Side-chain edits in a minibinder for a histidine kinase/HSP90-like ATPase domain

The starting design is an 84-residue minibinder: NNFAIKIRKPNLRTIRILEDLVKNSKVLSDAIVAELLRLAQAVRDAIPGTDEEYEAASDALADFIDDLYDAARVGDPERVLRRR

Its target is a histidine kinase/HSP90-like ATPase domain-containing protein, or possibly one domain of it: MREVPSLQIELDGRPGSVRAARVATGGFLRELADRGEGRLSAGTRGDVELVVSELVGNACLHAPGPCRLSVVVTPGVTVDVAVEDTSPQLLRAPPRPGPPGLGLAVVTALGRGLHVLRTSTGKVVATTLPDR

A model of the two together, with the target as the first chain:
Amino acid sequence: MREVPSLQIELDGRPGSVRAARVATGGFLRELADRGEGRLSAGTRGDVELVVSELVGNACLHAPGPCRLSVVVTPGVTVDVAVEDTSPQLLRAPPRPGPPGLGLAVVTALGRGLHVLRTSTGKVVATTLPDR
Amino acid sequence: NNFAIKIRKPNLRTIRILEDLVKNSKVLSDAIVAELLRLAQAVRDAIPGTDEEYEAASDALADFIDDLYDAARVGDPERVLRRR
């Protein structure tokens, strides 16, 4: 069975987690693009990296603690980005510096909606971008 | 010819969205807003250039956003303006 390309990163949620997630995602997507696995244009890679920064940043800011990033590429079709954290709140995080709408609004605008799923230990926030 | 312009600038929508959100922020200081807008303009300016030029500008904006999240988490968002 052939599996689609994927990246999974465990993050401790401490300072540096957002950059680590973004840089690893960029490297993953560039390697796939260099091998011809999908279109993954510079614009698409930049959009995915921005979504990763916003989703991971939101998790670290509003759900302190470990989180996991997943990036799954269906070549020529989609890039799916998901972050699982340890907060059961469904986008109703306590007030914090930085507007939650700023980051999630970017995700909603770039992706196909915003999907939130409660898990036994927290939640998953996910979106899908087209592979262009 | 609007169709041709749209094809050449695939991320213009992304930058416009970001600029609008940043300009309307009630949390970010004027200095942080100014730096975000400057970095967004650099991305716009790089759109007609090479992919490498675009990626460099996009990376600079992304780096600042990542640093801002880190700074905000420790309660000192202004440190992004003082250097890391």

Binder helix 1 lies against target Gly43, Asp47 and the stretch from Leu102 to Leu110, while helix 3 runs past target Arg19, Arg22 and Glu54. All structures and binding effects here are computed predictions, presumably reasonable guesses but not measurements.

Each mutant is made from and compared with the reference, the best design so far. Edited residues always belong to the binder.

Problem: Asn11Ser + Ile17Tyr changes helix 1 residues that touch target Gly43 and Ala109, respectively. True or false: predicted binding is weaker than the reference's.

Solution: True. The mutant cannot be placed reliably on the target, and neither edit can be blamed alone.

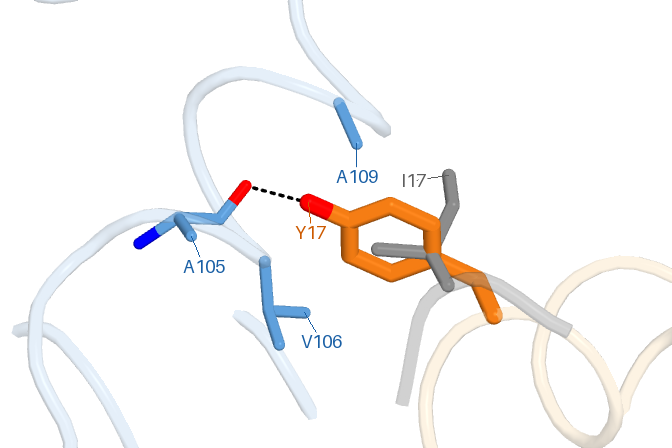
Ile17Tyr beside target Ala105, Val106 and Ala109, with the old side chain gray, the new one orange and target residues blue. The close-ups each come from a single predicted structure, whose polar contacts are dashed; the text counts only contacts that most of the models share.

Problem: Val27Asn alters a loop residue resting against target Pro97, Gly98 and Pro99. What is the verdict?

Solution: Indifferent, with no real predicted change, so the reference stays. Asparagine only grazes Gly98 and Pro99, suggesting that valine's contact contributes little.

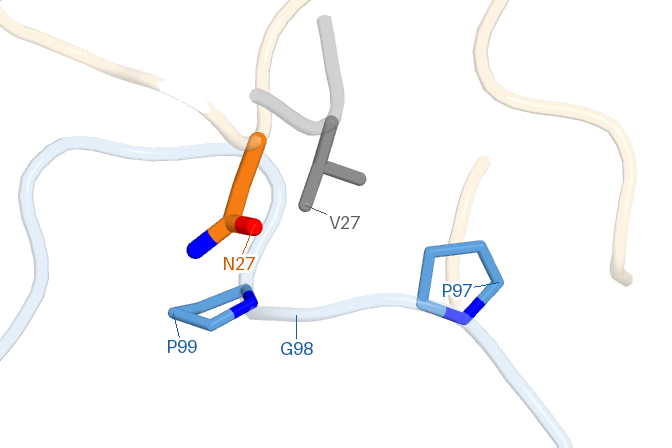
Val27Asn with target Pro97, Gly98 and Pro99.

Problem: Asp63Trp replaces a helix 3 residue salt-bridged to target Arg19 and Arg22. Is predicted binding preserved?

Solution: No, it is reduced, and the binder's placement is uncertain. A bulky, neutral ring probably cannot replace a negative charge beside two arginines.

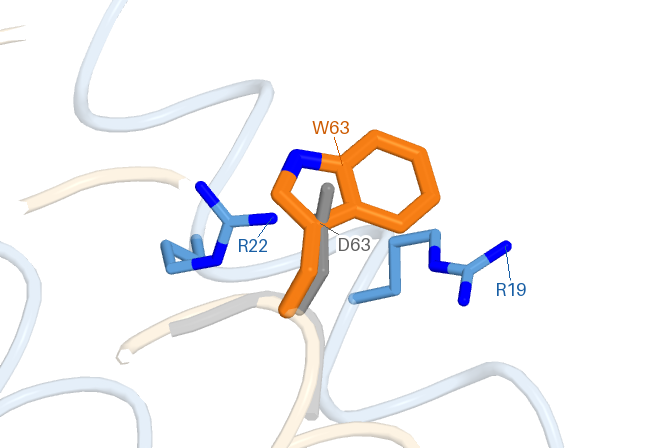
Asp63Trp with target Arg19 and Arg22.

Problem: Asp59Asn + Tyr69Gln edits helix 3. Asp59 sits near the similarly charged target Glu49, while Tyr69 hydrogen-bonds to target Glu54 and touches Gly57 and Leu61. True or false: modelled binding weakens.

Solution: True, and no dependable pose emerges. Losing the ring may outweigh any relief of charge repulsion, though the edits are not separated.

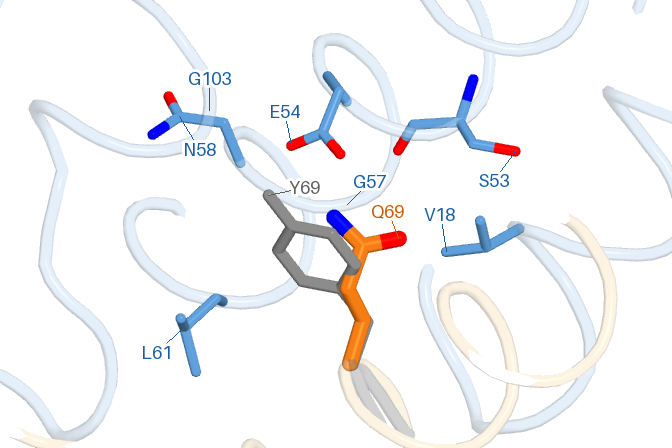
Tyr69Gln, laid onto the earlier design's pose, with target Glu54, Gly57 and Leu61.

Problem: Thr14Val changes a helix 1 residue that hydrogen-bonds to target Asp47 and touches Leu110. What is the verdict?

Solution: Unfavorable, with weaker predicted binding and an unsettled pose. Valine has nearly threonine's shape, which points to the missing hydroxyl.

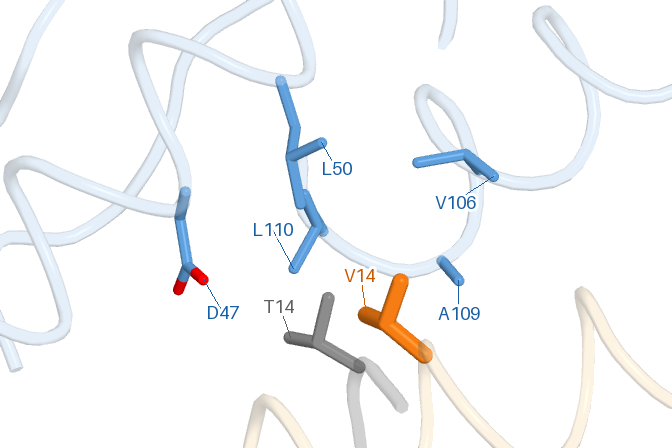
Thr14Val with target Asp47, Leu50 and Leu110.

Problem: Asn11Phe replaces the helix 1 amide lying against target Gly43. Is predicted binding preserved?

Solution: Preserved and greatly improved, making this mutant the reference. Phe11 lies over target Gly46 and Asp47, where glycine's lack of a side chain probably leaves room for a flat ring. Binder Ile7 gains a backbone hydrogen bond with target Gly43, while binder Val27 and Asp67 lose contact with target Gly98 and Arg19, respectively.

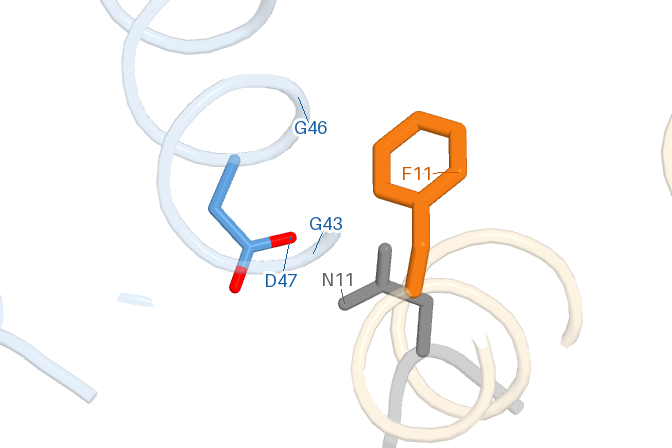
Asn11Phe with target Gly43, Gly46 and Asp47.

Problem: Thr14Gly removes the side chain that meets target Asp47 and Leu110. True or false: the mutant is expected to bind less tightly.

Solution: True, by a wide margin. Glycine only skims target Asp47, Leu50 and Leu110. The lost hydrogen bond and packing likely matter, and glycine may also loosen the helix.

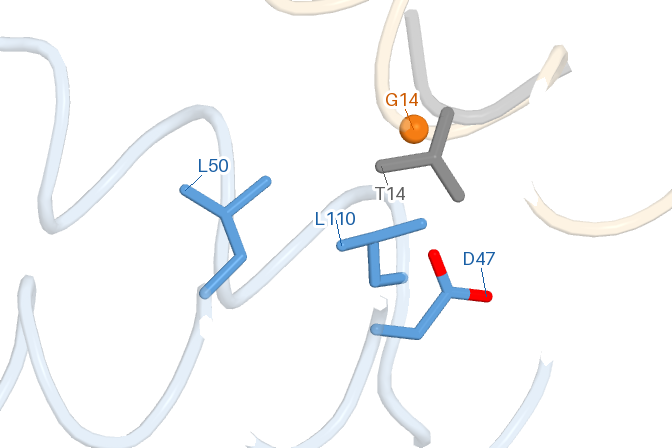
Thr14Gly with target Asp47, Leu50 and Leu110.

Problem: Asp63Gln + Asp70His replaces two helix 3 acids. Asp63 pairs with target Arg19 and Arg22, while Asp70 touches target Pro15 and hydrogen-bonds to the Gly16 backbone. What is the verdict?

Solution: Strongly unfavorable, with much weaker predicted binding and no reliable placement. Carboxylates probably suit the arginines and backbone better, but each edit's share is unknown.

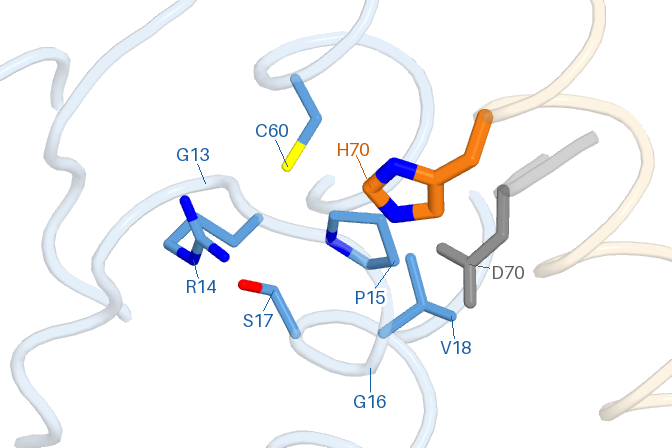
Asp70His with target Pro15, Gly16 and their neighbors.

Problem: Ile7Arg changes a helix 1 residue whose backbone hydrogen-bonds to that of target Gly43. Is modelled binding preserved?

Solution: Preserved and improved, so the reference now carries Arg7 and Phe11. Arginine keeps the backbone bond, leans on target Ser41 and hydrogen-bonds to the Arg39 backbone. A long polar side chain apparently reaches partners that isoleucine cannot.

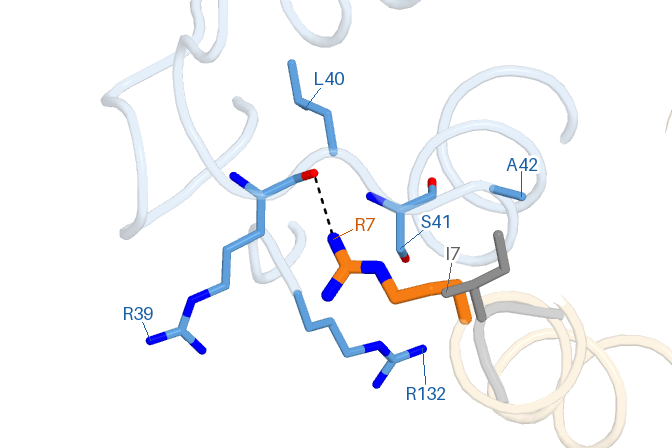
Ile7Arg with target Arg39, Ser41 and Ala42.

Problem: Tyr69Phe edits the ring that hydrogen-bonds to target Glu54 and here touches Gly57, Leu61 and Pro100. True or false: predicted binding falls.

Solution: True, and steeply, leaving no trustworthy pose. Only the hydroxyl is removed, so its bond to Glu54 is probably important.

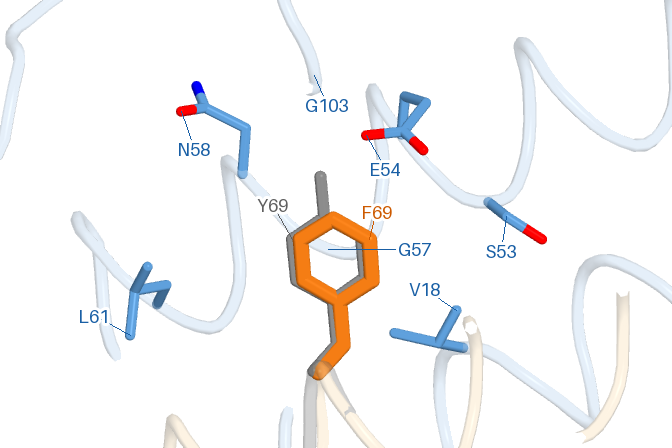
Tyr69Phe with target Glu54, Gly57 and Leu61.

Problem: Pro10Asp + Tyr69His changes a helix 1 proline without lasting target contact and the tyrosine bonded to target Glu54. What is the verdict?

Solution: Indifferent, with similar predicted binding, so the reference stands. Asp10 brushes target Ser41, Gly43 and Arg132. His69 hydrogen-bonds to target Glu54 and the Ser53 backbone, nestling against Val18, Gly57, Pro100 and Gly101. A ring that donates hydrogen bonds may stand in for tyrosine, although Asp10 could mask a cost.

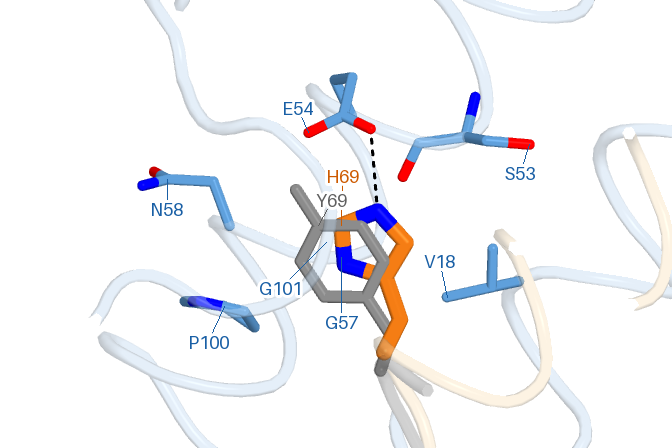
Tyr69His with target Ser53, Glu54, Gly57 and Pro100.

Problem: Asp67Gly removes a helix 3 acid that, in this reference, again forms a salt bridge with target Arg19. Is predicted binding preserved?

Solution: Yes, essentially, and the reference is unchanged. Glycine makes no consistent contact, while binder Ala72 gains one with target Leu61. The bridge may be dispensable because binder Asp63 also pairs with Arg19.

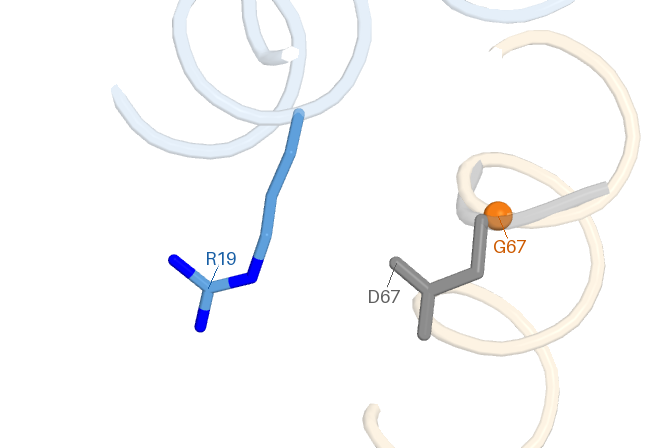
Asp67Gly with target Arg19.

Problem: Arg7Leu + Val74Glu replaces the arginine engaging target Arg39, Ser41 and Gly43, and a helix 3 valine grazing target Pro15. True or false: computed binding weakens.

Solution: True. Leu7 retains only the Gly43 backbone bond, and Glu74 still just grazes Pro15. Losing arginine's side-chain contacts is a plausible cause, though Glu74 may contribute.

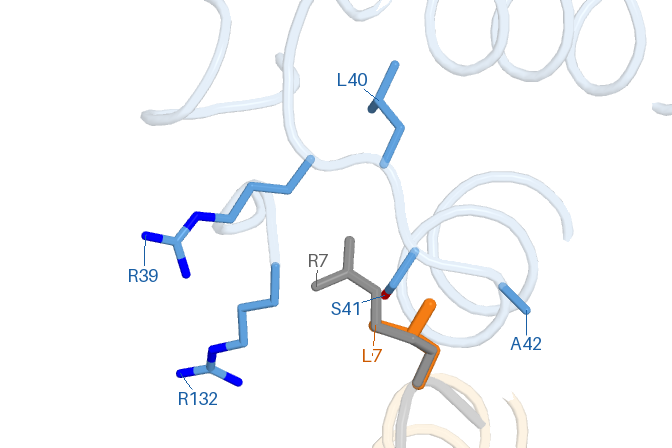
Arg7Leu with target Arg39, Ser41 and Ala42.

Problem: Arg7Gln + Ala62Leu changes that same arginine and a helix 3 alanine touching target Arg22. What is the verdict?

Solution: Favorable, with stronger predicted binding, and both edits enter the reference. Gln7 keeps the target Ser41 and Gly43 contacts and hydrogen-bonds to the backbone of Ala42 instead of Arg39. Leu62 spans target Arg22, Glu49 and Leu50. Binder Pro10 now touches target Gly43, and binder Asp59 pairs with target Arg22. Leucine may fill space that alanine leaves empty, but neither edit can take sole credit.

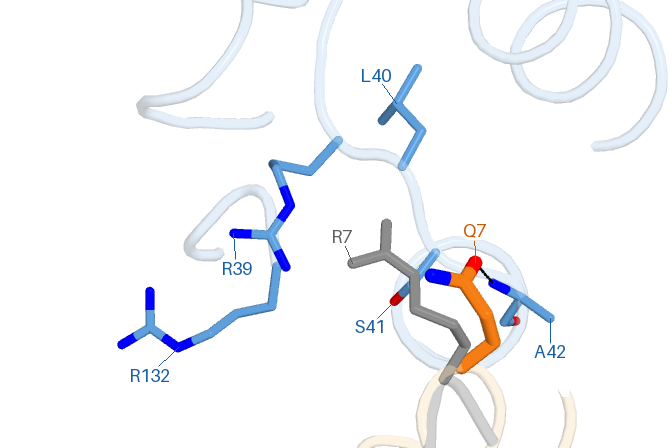
Arg7Gln with target Arg39, Ser41 and Ala42.

Problem: Ile17Glu + Tyr69Ser replaces an isoleucine now brushing target Ala109 and Leu110, and the tyrosine meeting target Glu54, Gly57, Pro99 and Pro100. Is predicted binding preserved?

Solution: No, it is reduced. Glu17 only skims target Ala109, Ser69 hardly reaches target Val18, and binder Asp59 loses its salt bridge. Serine seems too short to bring its hydroxyl to Glu54, and a charge at position 17 may also suit its nonpolar neighbors poorly.

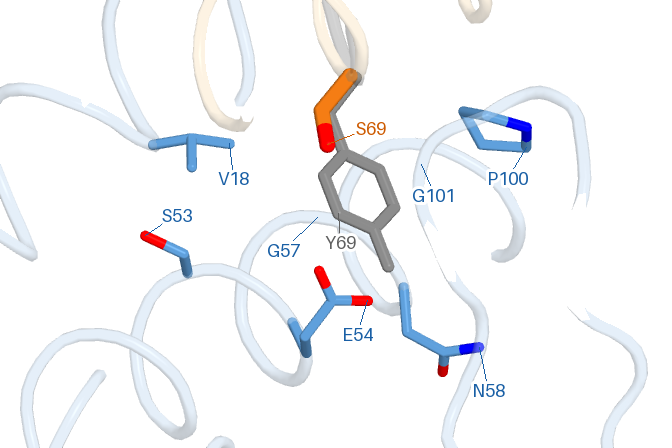
Tyr69Ser with target Val18, Glu54, Gly57 and Pro100.

Problem: Thr14Phe replaces the threonine bonded to target Asp47 and resting against Leu110. True or false: modelled binding weakens.

Solution: True, by a large margin, and the pose is uncertain. Like valine and glycine, phenylalanine lacks the hydroxyl for Asp47, and its bulk may crowd the site.

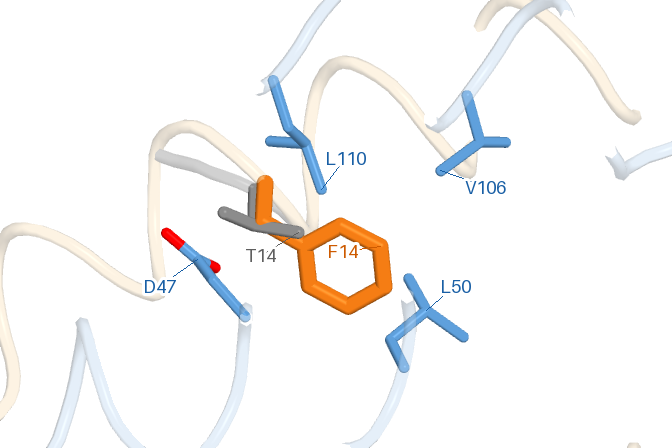
Thr14Phe with target Asp47, Leu50, Val106 and Leu110.

The best design overall carries Ile7Gln + Asn11Phe + Ala62Leu, has a confidently modelled interface and is predicted to bind far better than the start: NNFAIKQRKPFLRTIRILEDLVKNSKVLSDAIVAELLRLAQAVRDAIPGTDEEYEAASDALLDFIDDLYDAARVGDPERVLRRR

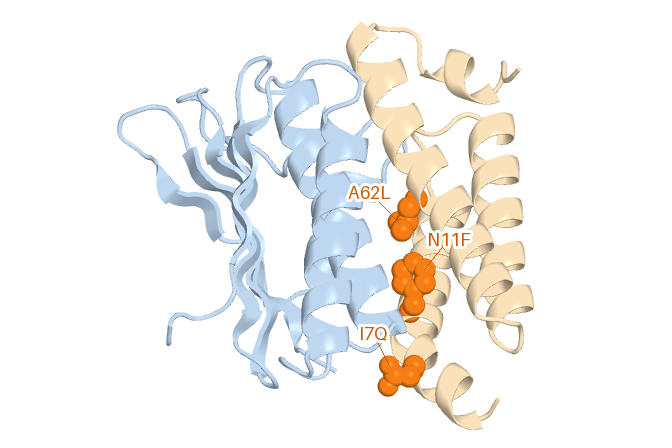
The final complex, with the target pale blue, the binder pale orange and side chains that differ from the start as orange spheres.

On binder helix 1, the predictions favor phenylalanine at position 11 over target Gly46 and Asp47, threonine at 14 to hydrogen-bond with Asp47, and a long polar side chain at 7, such as glutamine or arginine, to reach the target backbone.

On helix 3, they favor a hydrogen-bonding ring at 69 for target Glu54, either tyrosine or perhaps histidine, and aspartate at 63 for target Arg19 and Arg22. Leucine at 62 and aspartate at 70 have support only from paired edits, while binder Asp66 engages target Arg22 and Ser53 but is untested. Binder positions 27 and 67 appear tolerant. The predictions argue against losing the hydroxyl at 14, removing the charge at 63, or putting a short or purely nonpolar side chain at 69.